Arginine is the signature residue of this site on a MarR family transcriptional regulator from Actinomycetota, recurring across a mostly helical surface among glutamates, a lysine and small uncharged side chains. Every structure and every effect on binding described here comes from computation, not experiment.

Target sequence: MSESPPVEAVVHVAQFRAALRRFMRTSEQIARASGLTPQRYLLLLMIKGAADGSERSTVTELSERLQLAQSTVTELVRRAEEVGLVEREQSTEDGRVALLGLTTEGERRLAKSFTRLEPERAALREMLEHLDAETATA

Starting minibinder, 89 residues: SERREILRRRNRELHRVVREKLRRLRELRAAGASPEEIREARRAAEAAYDEALEKHAKYVEELGIDDEDPVVDEFVKIAARVMKEILSQ

Here is the predicted structure of the unmutated complex.
């Protein structure tokens, strides 16, 4: 394969990657300012934003969504519990399965970070829409 | 390590500031102060707590301490307990 990709396509992908990097860095700074390490912010976000709307998750579900090993998620949860941000309850359907939810303080810190990040999410969304529009016209 | 000890010393000062605001809130509750006075003292304690969290995060960054270092949790754990009291009746 000796053919180079079109320069315009490469420029566009580079712009997207730069925007994504800026979003990730800004997200980490904003989370830390609200007392959340970057990984804790993501953990709380995934619990609160559980796909079924329950605001509850298992370690297995979190492992899949965060793309982290279950042992890594277990440790992250343990530390979040220890600092008062996450709590466990047993599933009413299967008493051996622990459901994870946010404490009041976990909710408060997540809400602060989430609100501060809205402009950054809007900026990233616009970049994605720009990428999709260019692909559709090609 | 020396960086962890520096952080712990700064954490003690952050806790002192928050504890002063919490002490005031406790005094007003014990005295049966007006709901307005209690709400003002609670908001002052919340503001001090939030400022302490922000300063703690800056200290961790300045000292080059990894977010995953357990020493980071030493302050955050106590702070979460304090906020629970601040928000109680």
């Amino acid at each position: 394969m000796s053919e180079s990709p079109p320069v315009e396509a490469v420029v566009h992908v580079a712009q997207f990657r730069a925007a994504l990097r800026r979003f990730m860095r800004t997200s980490e700074q904003i989370a830390r300012a609200s007392g959340l390490t970057p990984q804790r912010y993501l953990l709380l976000l995934m619990i609160k934003g559980a796909a079924d709307g329950s605001e509850r998750s298992t370690v297995t579900e979190l492992s899949e969504r965060l793309q982290l090993a279950q042992s890594t998620v277990t440790e992250l949860v343990r530390r979040a519990e220890e600092v008062g941000l996450v709590e466990r309850e047993q599933s009413t359907e299967d008493g051996r399965v622990a459901l994870l939810g946010l404490t009041t303080e976990g909710e408060r810190r997540l809400a602060k970070s989430f609100t501060r990040l809205e402009p950054e999410r809007a900026a990233l969304r616009e970049m994605l829409e720009h990428l999709d529009a260019e692909t559709a016209t090609a | 390590s020396e960086r962890r000890e520096i952080l712990r010393r700064r954490n003690r000062e952050l806790h002192r500031v928050v504890r002063e605001k919490l002490r005031r809130l406790r005094e007003l509750r014990a005295a049966g102060a007006s709901p307005e006075e209690i709400r003002e003292a609670r908001r002052a304690a919340e503001a001090a707590y939030d400022e302490a969290l922000e300063k703690h995060a800056k200290y961790v960054e300045e000292l080059g301490i990894d977010d995953e270092d357990p020493v980071v949790d030493e302050f955050v754990k106590i702070a979460a307990r304090v906020m629970k009291e601040i928000l109680s009746q």

The binder meets the target with helix 2, helix 3 and the loop between them. Helix 2 runs past target E105, R108, R109, K112 and R32, the loop lies near target R32, T37 and R79, and helix 3 reaches target R40, R79, E82, V83 and E105. Each round is compared with the parent sequence, the best design up to that point. Substitutions always refer to the binder.

In round 1, with D50K and Q89S, the binder is predicted to hold the target far less firmly. Binder D50, on helix 2, forms salt bridges with target R108 and K112, whereas the binder's terminal Q89 has no lasting contact. The variant cannot be placed reliably on the target. Repulsion of the new lysine is a plausible cause, although the two substitutions are not tested separately. Neither is kept.

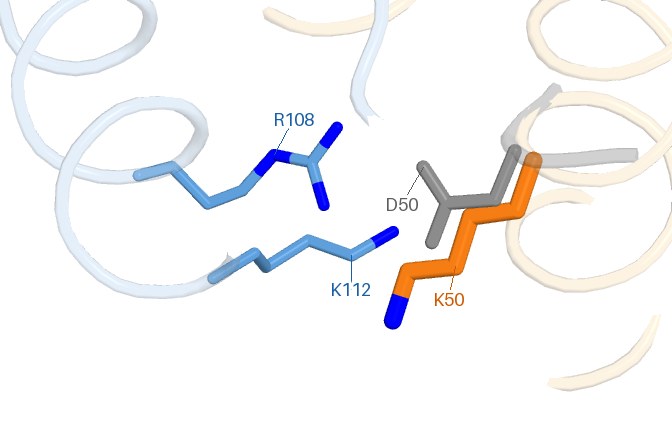
D50K, overlaid on the earlier design's pose, with the old side chain in gray, the new one in orange and target R108 and K112 in blue. In every panel, a dashed line is a polar contact in that particular model; the discussion ignores those that don't recur across predictions.

When it comes to D73E, in round 2, modelled binding gets much worse. Binder D73, on helix 3, pairs with target R40 and R79 and rests against target V83. Glutamate keeps the charge but adds a methylene, and no dependable binding mode emerges, which suggests that the reach of the carboxylate matters here. D73 is retained.

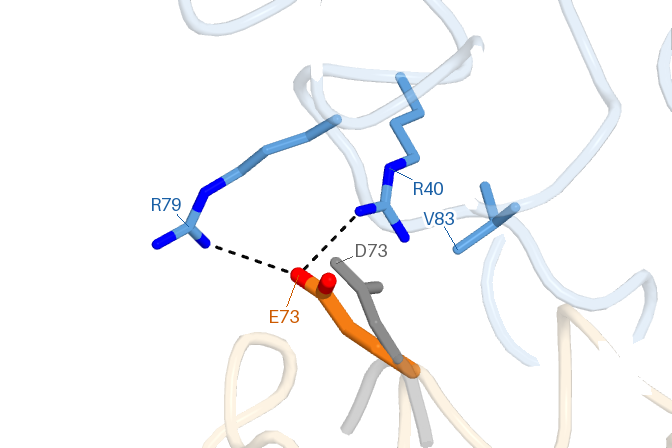
D73E with target R40, R79 and V83.

Under A57Q, in round 3, predicted affinity goes up. The helix 2 alanine touches only target R32, while glutamine also reaches G35 in a target loop, so the longer polar side chain probably fills otherwise unused space. Elsewhere, binder E54 gains contact with target S34, binder Y49 loses its hydrogen bond to target R109, and binder K77 leaves target V83. A57Q enters the parent sequence.

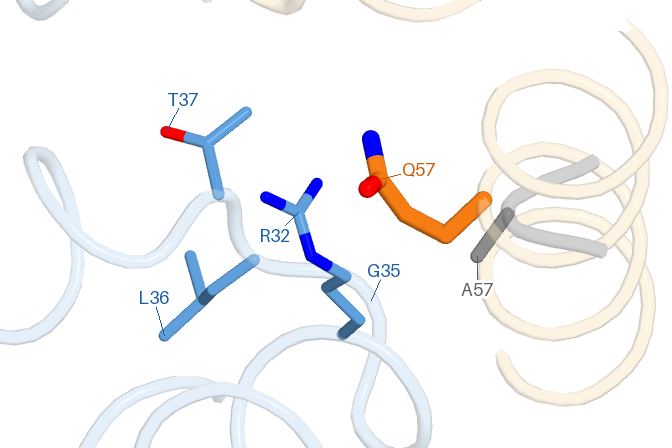
A57Q with target R32, G35, L36 and T37.

The computed affinity for D50Y, in round 4, is severely compromised. In the current parent, binder D50 is salt-bridged to target R108, R109 and K112. With tyrosine, the complex has no well-defined arrangement. A bulky neutral ring presumably cannot replace a compact anion among these basic side chains, and the substitution is dropped.

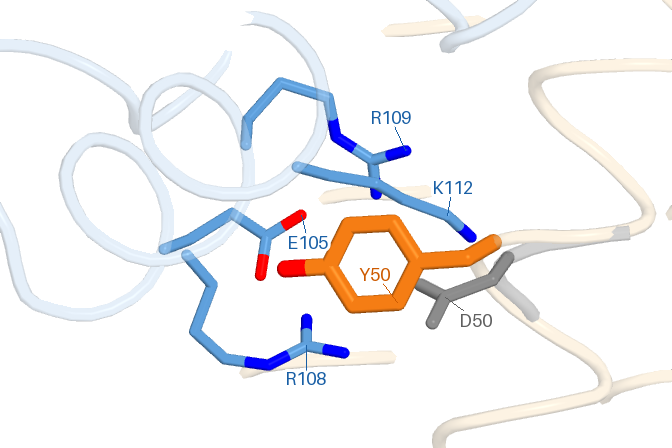
D50Y, overlaid on the earlier design's pose, with target E105, R108, R109 and K112.

D50E, in round 5, counts as a heavy loss for predicted binding. Glutamate could in principle pair with target R108, R109 and K112 as aspartate does, yet the binder's position becomes uncertain. Negative charge alone therefore appears insufficient, and side-chain length seems to matter as it does at binder position 73. The parent is unchanged.

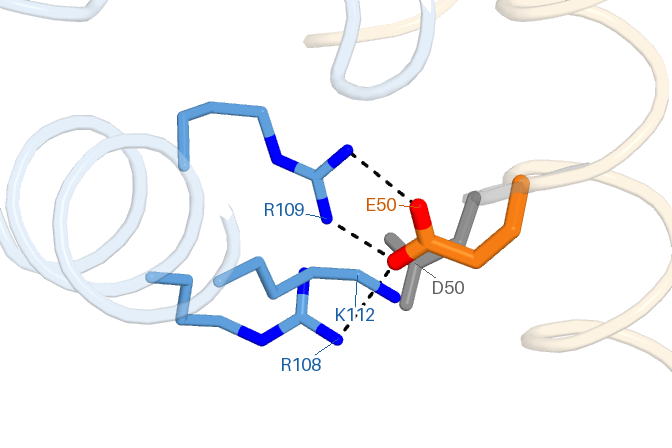
D50E with target R108, R109 and K112.

The short version for L53Y, in round 6, is that much worse binding is expected. Binder L53, on helix 2, lies against target R109. Tyrosine keeps that contact and adds target G35, but binder Q57 loses G35 and binder E54 loses target S34, while binder K77 regains target V83. The ring may crowd its neighbours, although these exchanges do not fully explain so large a drop. Leucine stays.

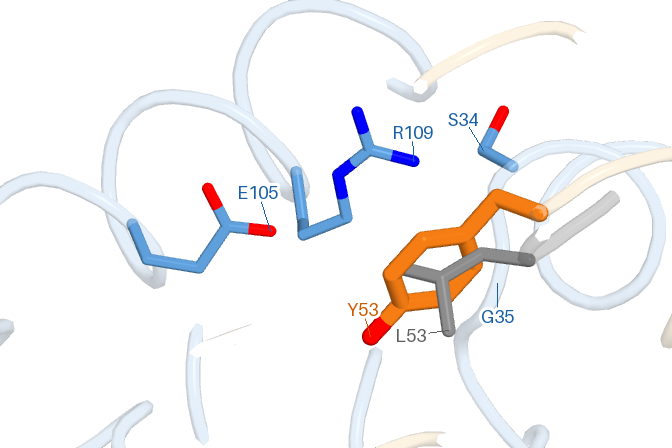
L53Y with target S34, G35, E105 and R109.

In round 7, with H15Y and M83I, the modelled binder holds the target more firmly. Binder position 15, on helix 1, makes no persistent target contact with either side chain. On helix 3, M83 only grazes target E105 and R108, whereas isoleucine settles against E105, and binder L87 gains contact with R108. The less flexible, branched side chain may seat this end of the helix better, but an indirect contribution from H15Y cannot be excluded. Both are carried forward.

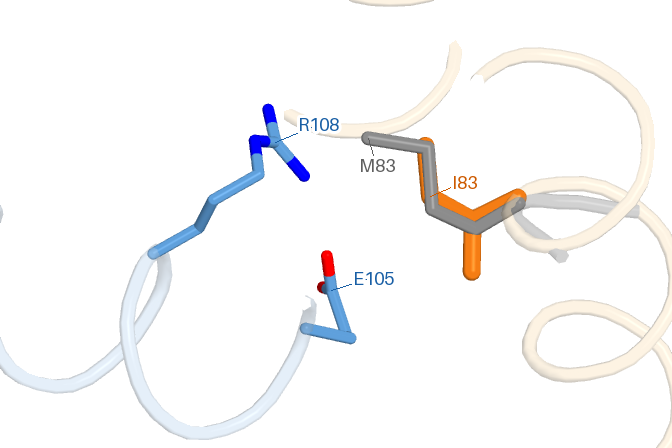
M83I with target E105 and R108.

As for V76Q, in round 8, predicted binding gets better. The helix 3 valine contacts target V83. Glutamine preserves this packing and adds hydrogen bonds to the backbone of target G35 and to target R109, which a hydrocarbon side chain cannot make. These apparently outweigh the loss of binder E54's contact with target S34 and its salt bridges to target K112 and R116. V76Q joins the parent sequence.

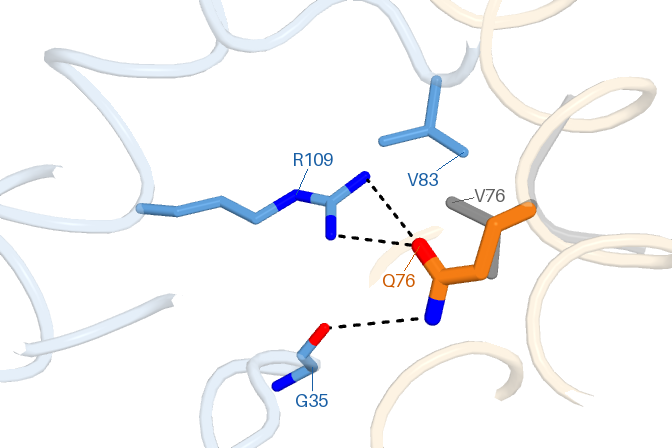
V76Q with target G35, V83 and R109.

Under D50R, in round 9, computed affinity goes down sharply. The aspartate's salt bridges to target R108 and K112 give way to a pairing with target E105, which leaves the new positive charge close to R108. Binder E54 picks up target K112 but leaves target A33, and binder Q57 loses its hydrogen bond to target R32 and its contact with target L36. The new ion pairs seem a poor return for the repulsion and lost contacts. D50 remains.

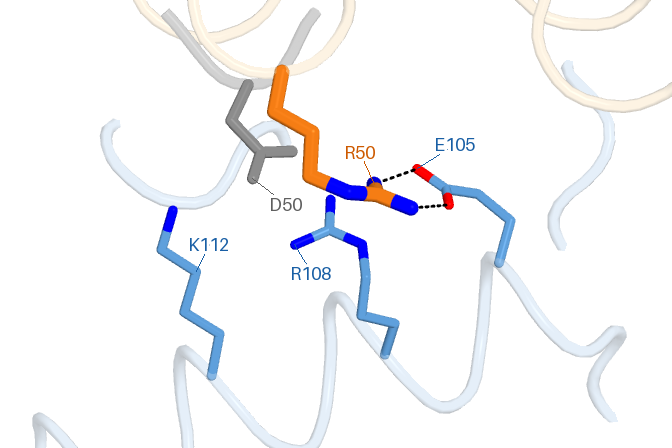
D50R with target E105, R108 and K112.

Predicted affinity for D69P, in round 10, is greatly compromised. Binder D69, in the loop, makes a backbone hydrogen bond with target R79, and the proline variant yields no trustworthy placement. Proline restricts backbone angles and lacks an amide hydrogen, so it may disturb the loop shape that this contact needs. It is not adopted.

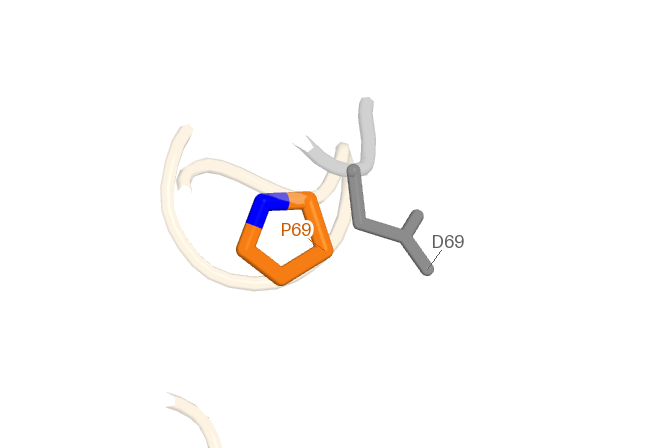
D69P, with no target residue near enough to be drawn.

E68D, in round 11, rates as roughly neutral for modelled binding. Either residue at this loop position makes a backbone hydrogen bond with target R79, and binder D67 gains a similar bond in the variant. A main-chain contact is plausibly indifferent to a shorter side chain. The parent keeps E68.

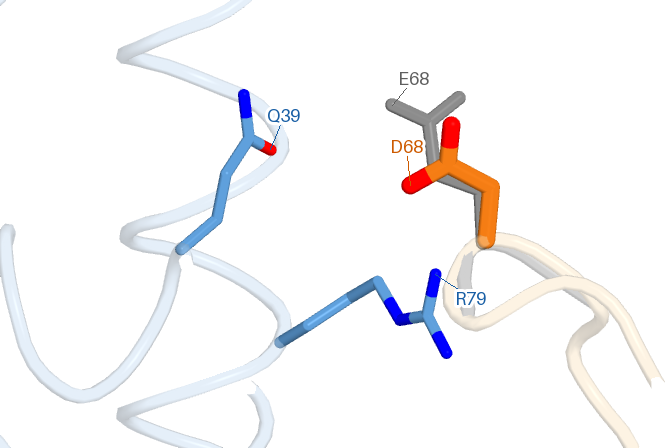
E68D with target Q39 and R79.

In brief, the prediction for E54T, in round 12, is little or no change. Binder E54, on helix 2, rests against target A33. Threonine does likewise and adds a hydrogen bond to the A33 backbone. That bond brings no evident benefit, perhaps because it merely replaces one to water, and the substitution is not carried forward.

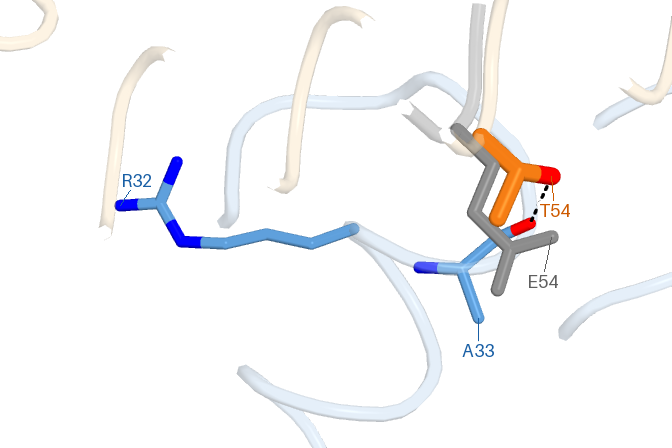
E54T with target R32 and A33.

In round 13, with E61I, the binder is expected to hold the target about as firmly as before. Binder E61, on helix 2, both lies along target R32 and forms a salt bridge with it. Isoleucine retains only the packing, and binder Q57 loses contact with target L36. This salt bridge thus appears dispensable, at least when an aliphatic side chain takes its place. The parent retains E61.

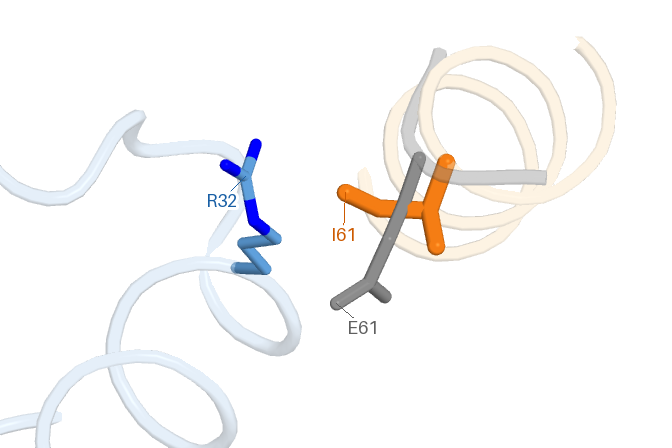
E61I with target R32.

When it comes to D50H, in round 14, computed binding gets worse. Histidine only brushes target E105 and K112, in place of the aspartate's salt bridges to target R108 and K112. A largely neutral ring probably cannot supply that pairing. The penalty is milder than for the other replacements here, a difference the contacts do not explain. The variant is set aside.

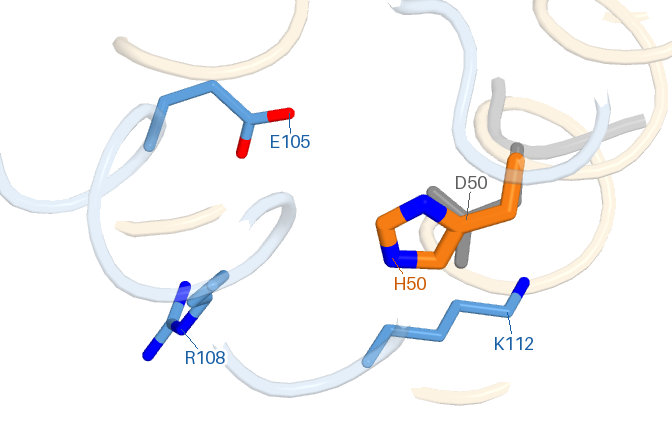
D50H with target E105, R108 and K112.

Under P70E and K77H, in round 15, predicted affinity falls steeply. On binder helix 3, P70 makes only glancing contact with target R79, while K77 lies against target E82 and pairs with its charge. The variant has no convincing bound arrangement. Loss of the salt bridge, loss of a proline that may organize the start of the helix, or both could be responsible. Neither substitution is retained.

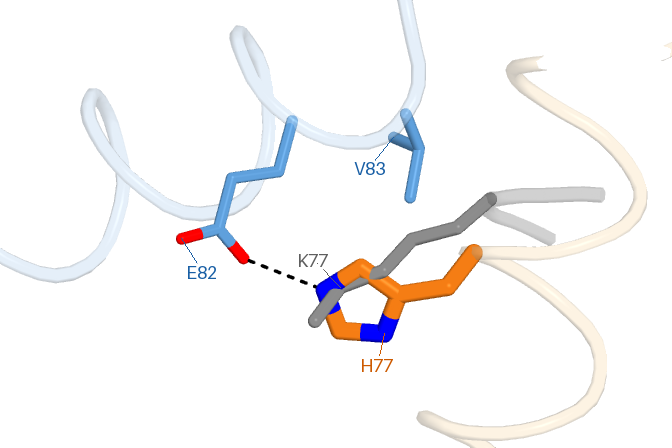
K77H with target E82 and V83.

Modelled affinity for E46K with E61Y, in round 16, is strongly compromised. Binder E46, on helix 2, forms a salt bridge with target R108, which lysine scarcely contacts. Tyrosine at binder position 61 keeps the packing against target R32 but not the salt bridge. The tolerance of E61I makes the charge reversal the likelier cause, though the larger ring may carry its own cost. The parent stands.

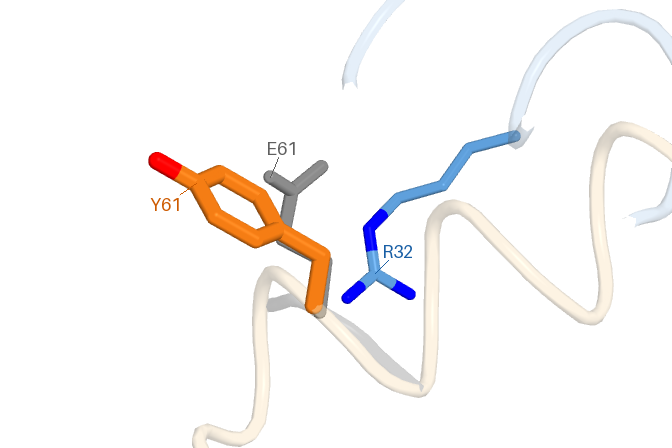
E61Y with target R32.

E46V with D67G, in round 17, amounts to a large loss in predicted binding. The pair removes the carboxylate facing target R108 and the loop aspartate that pairs with target R32 and touches target T37. No reliable complex is obtained. Glycine may also loosen the loop, but the effect cannot be divided between the substitutions, and both are discarded.

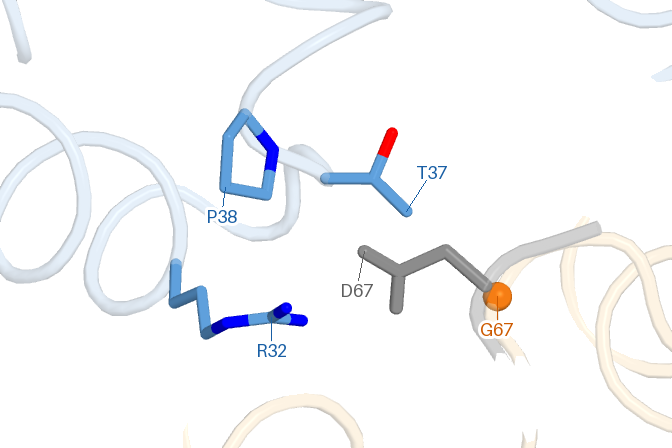
D67G, overlaid on the earlier design's pose, with target R32, T37 and P38.

The short version for Y49R with E68Q, in round 18, is that worse binding is expected. Binder Y49, on helix 2, rests against target E105 and hydrogen-bonds to it and to target R109. Arginine forms a salt bridge with E105 but sits near the like charges of target R108 and R109, and binder I83 loses its E105 contact. Binder Q68 keeps the backbone bond to target R79 and adds a hydrogen bond to target Q39. Repulsion at position 49 is a reasonable explanation, though no variant isolates it. Neither is kept.

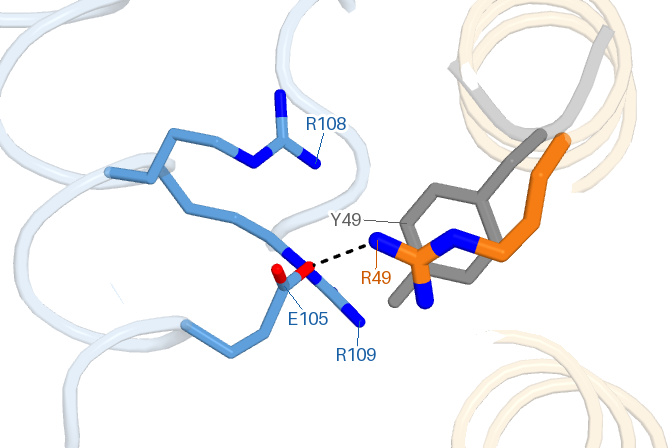
Y49R with target E105, R108 and R109.

The best design overall is the parent sequence established in round 8. It carries H15Y, A57Q, V76Q and M83I, has a confidently modelled interface, and is predicted to bind far better than the starting design.

Final sequence: SERREILRRRNRELYRVVREKLRRLRELRAAGASPEEIREARRAAEAAYDEALEKHQKYVEELGIDDEDPVVDEFQKIAARVIKEILSQ

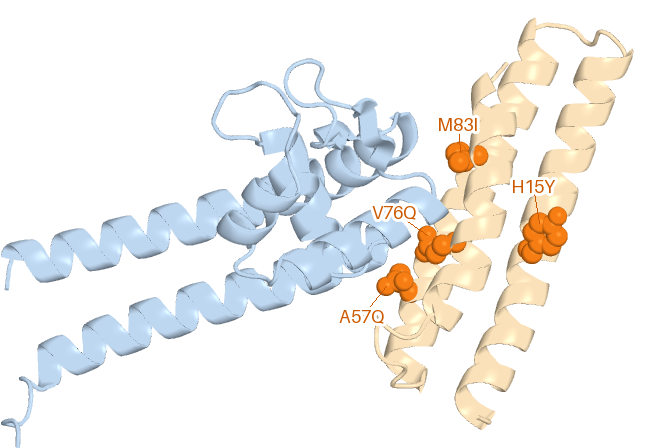
The whole final complex, with the target in pale blue, the binder in pale orange and the side chains that differ from the start as orange spheres.

The predictions favor a binder that meets this target's basic clusters with short acidic side chains. Binder D50 faces target R108 and K112, binder D73 faces target R40 and R79, and even glutamate is a poor replacement at either position. Between these anchors, the models favor glutamine at binder positions 57 and 76, where it reaches the target loop around G35 and, in the final complex, hydrogen-bonds to target R32 and R109 respectively. Leucine is preferred to tyrosine at binder position 53. Isoleucine at position 83, against target E105, is supported only together with H15Y.

Paired substitutions give more tentative support for keeping binder E46 and D67 opposite target arginines, binder K77 opposite target E82, and the neutral, hydrogen-bonding Y49 between target E105 and R109. Binder positions 54, 61 and 68 accept the single substitutions tried without predicted gain. The models disfavor positive charge beside target R108, added bulk at binder position 53, proline at loop position 69, and every tested departure from aspartate at positions 50 and 73.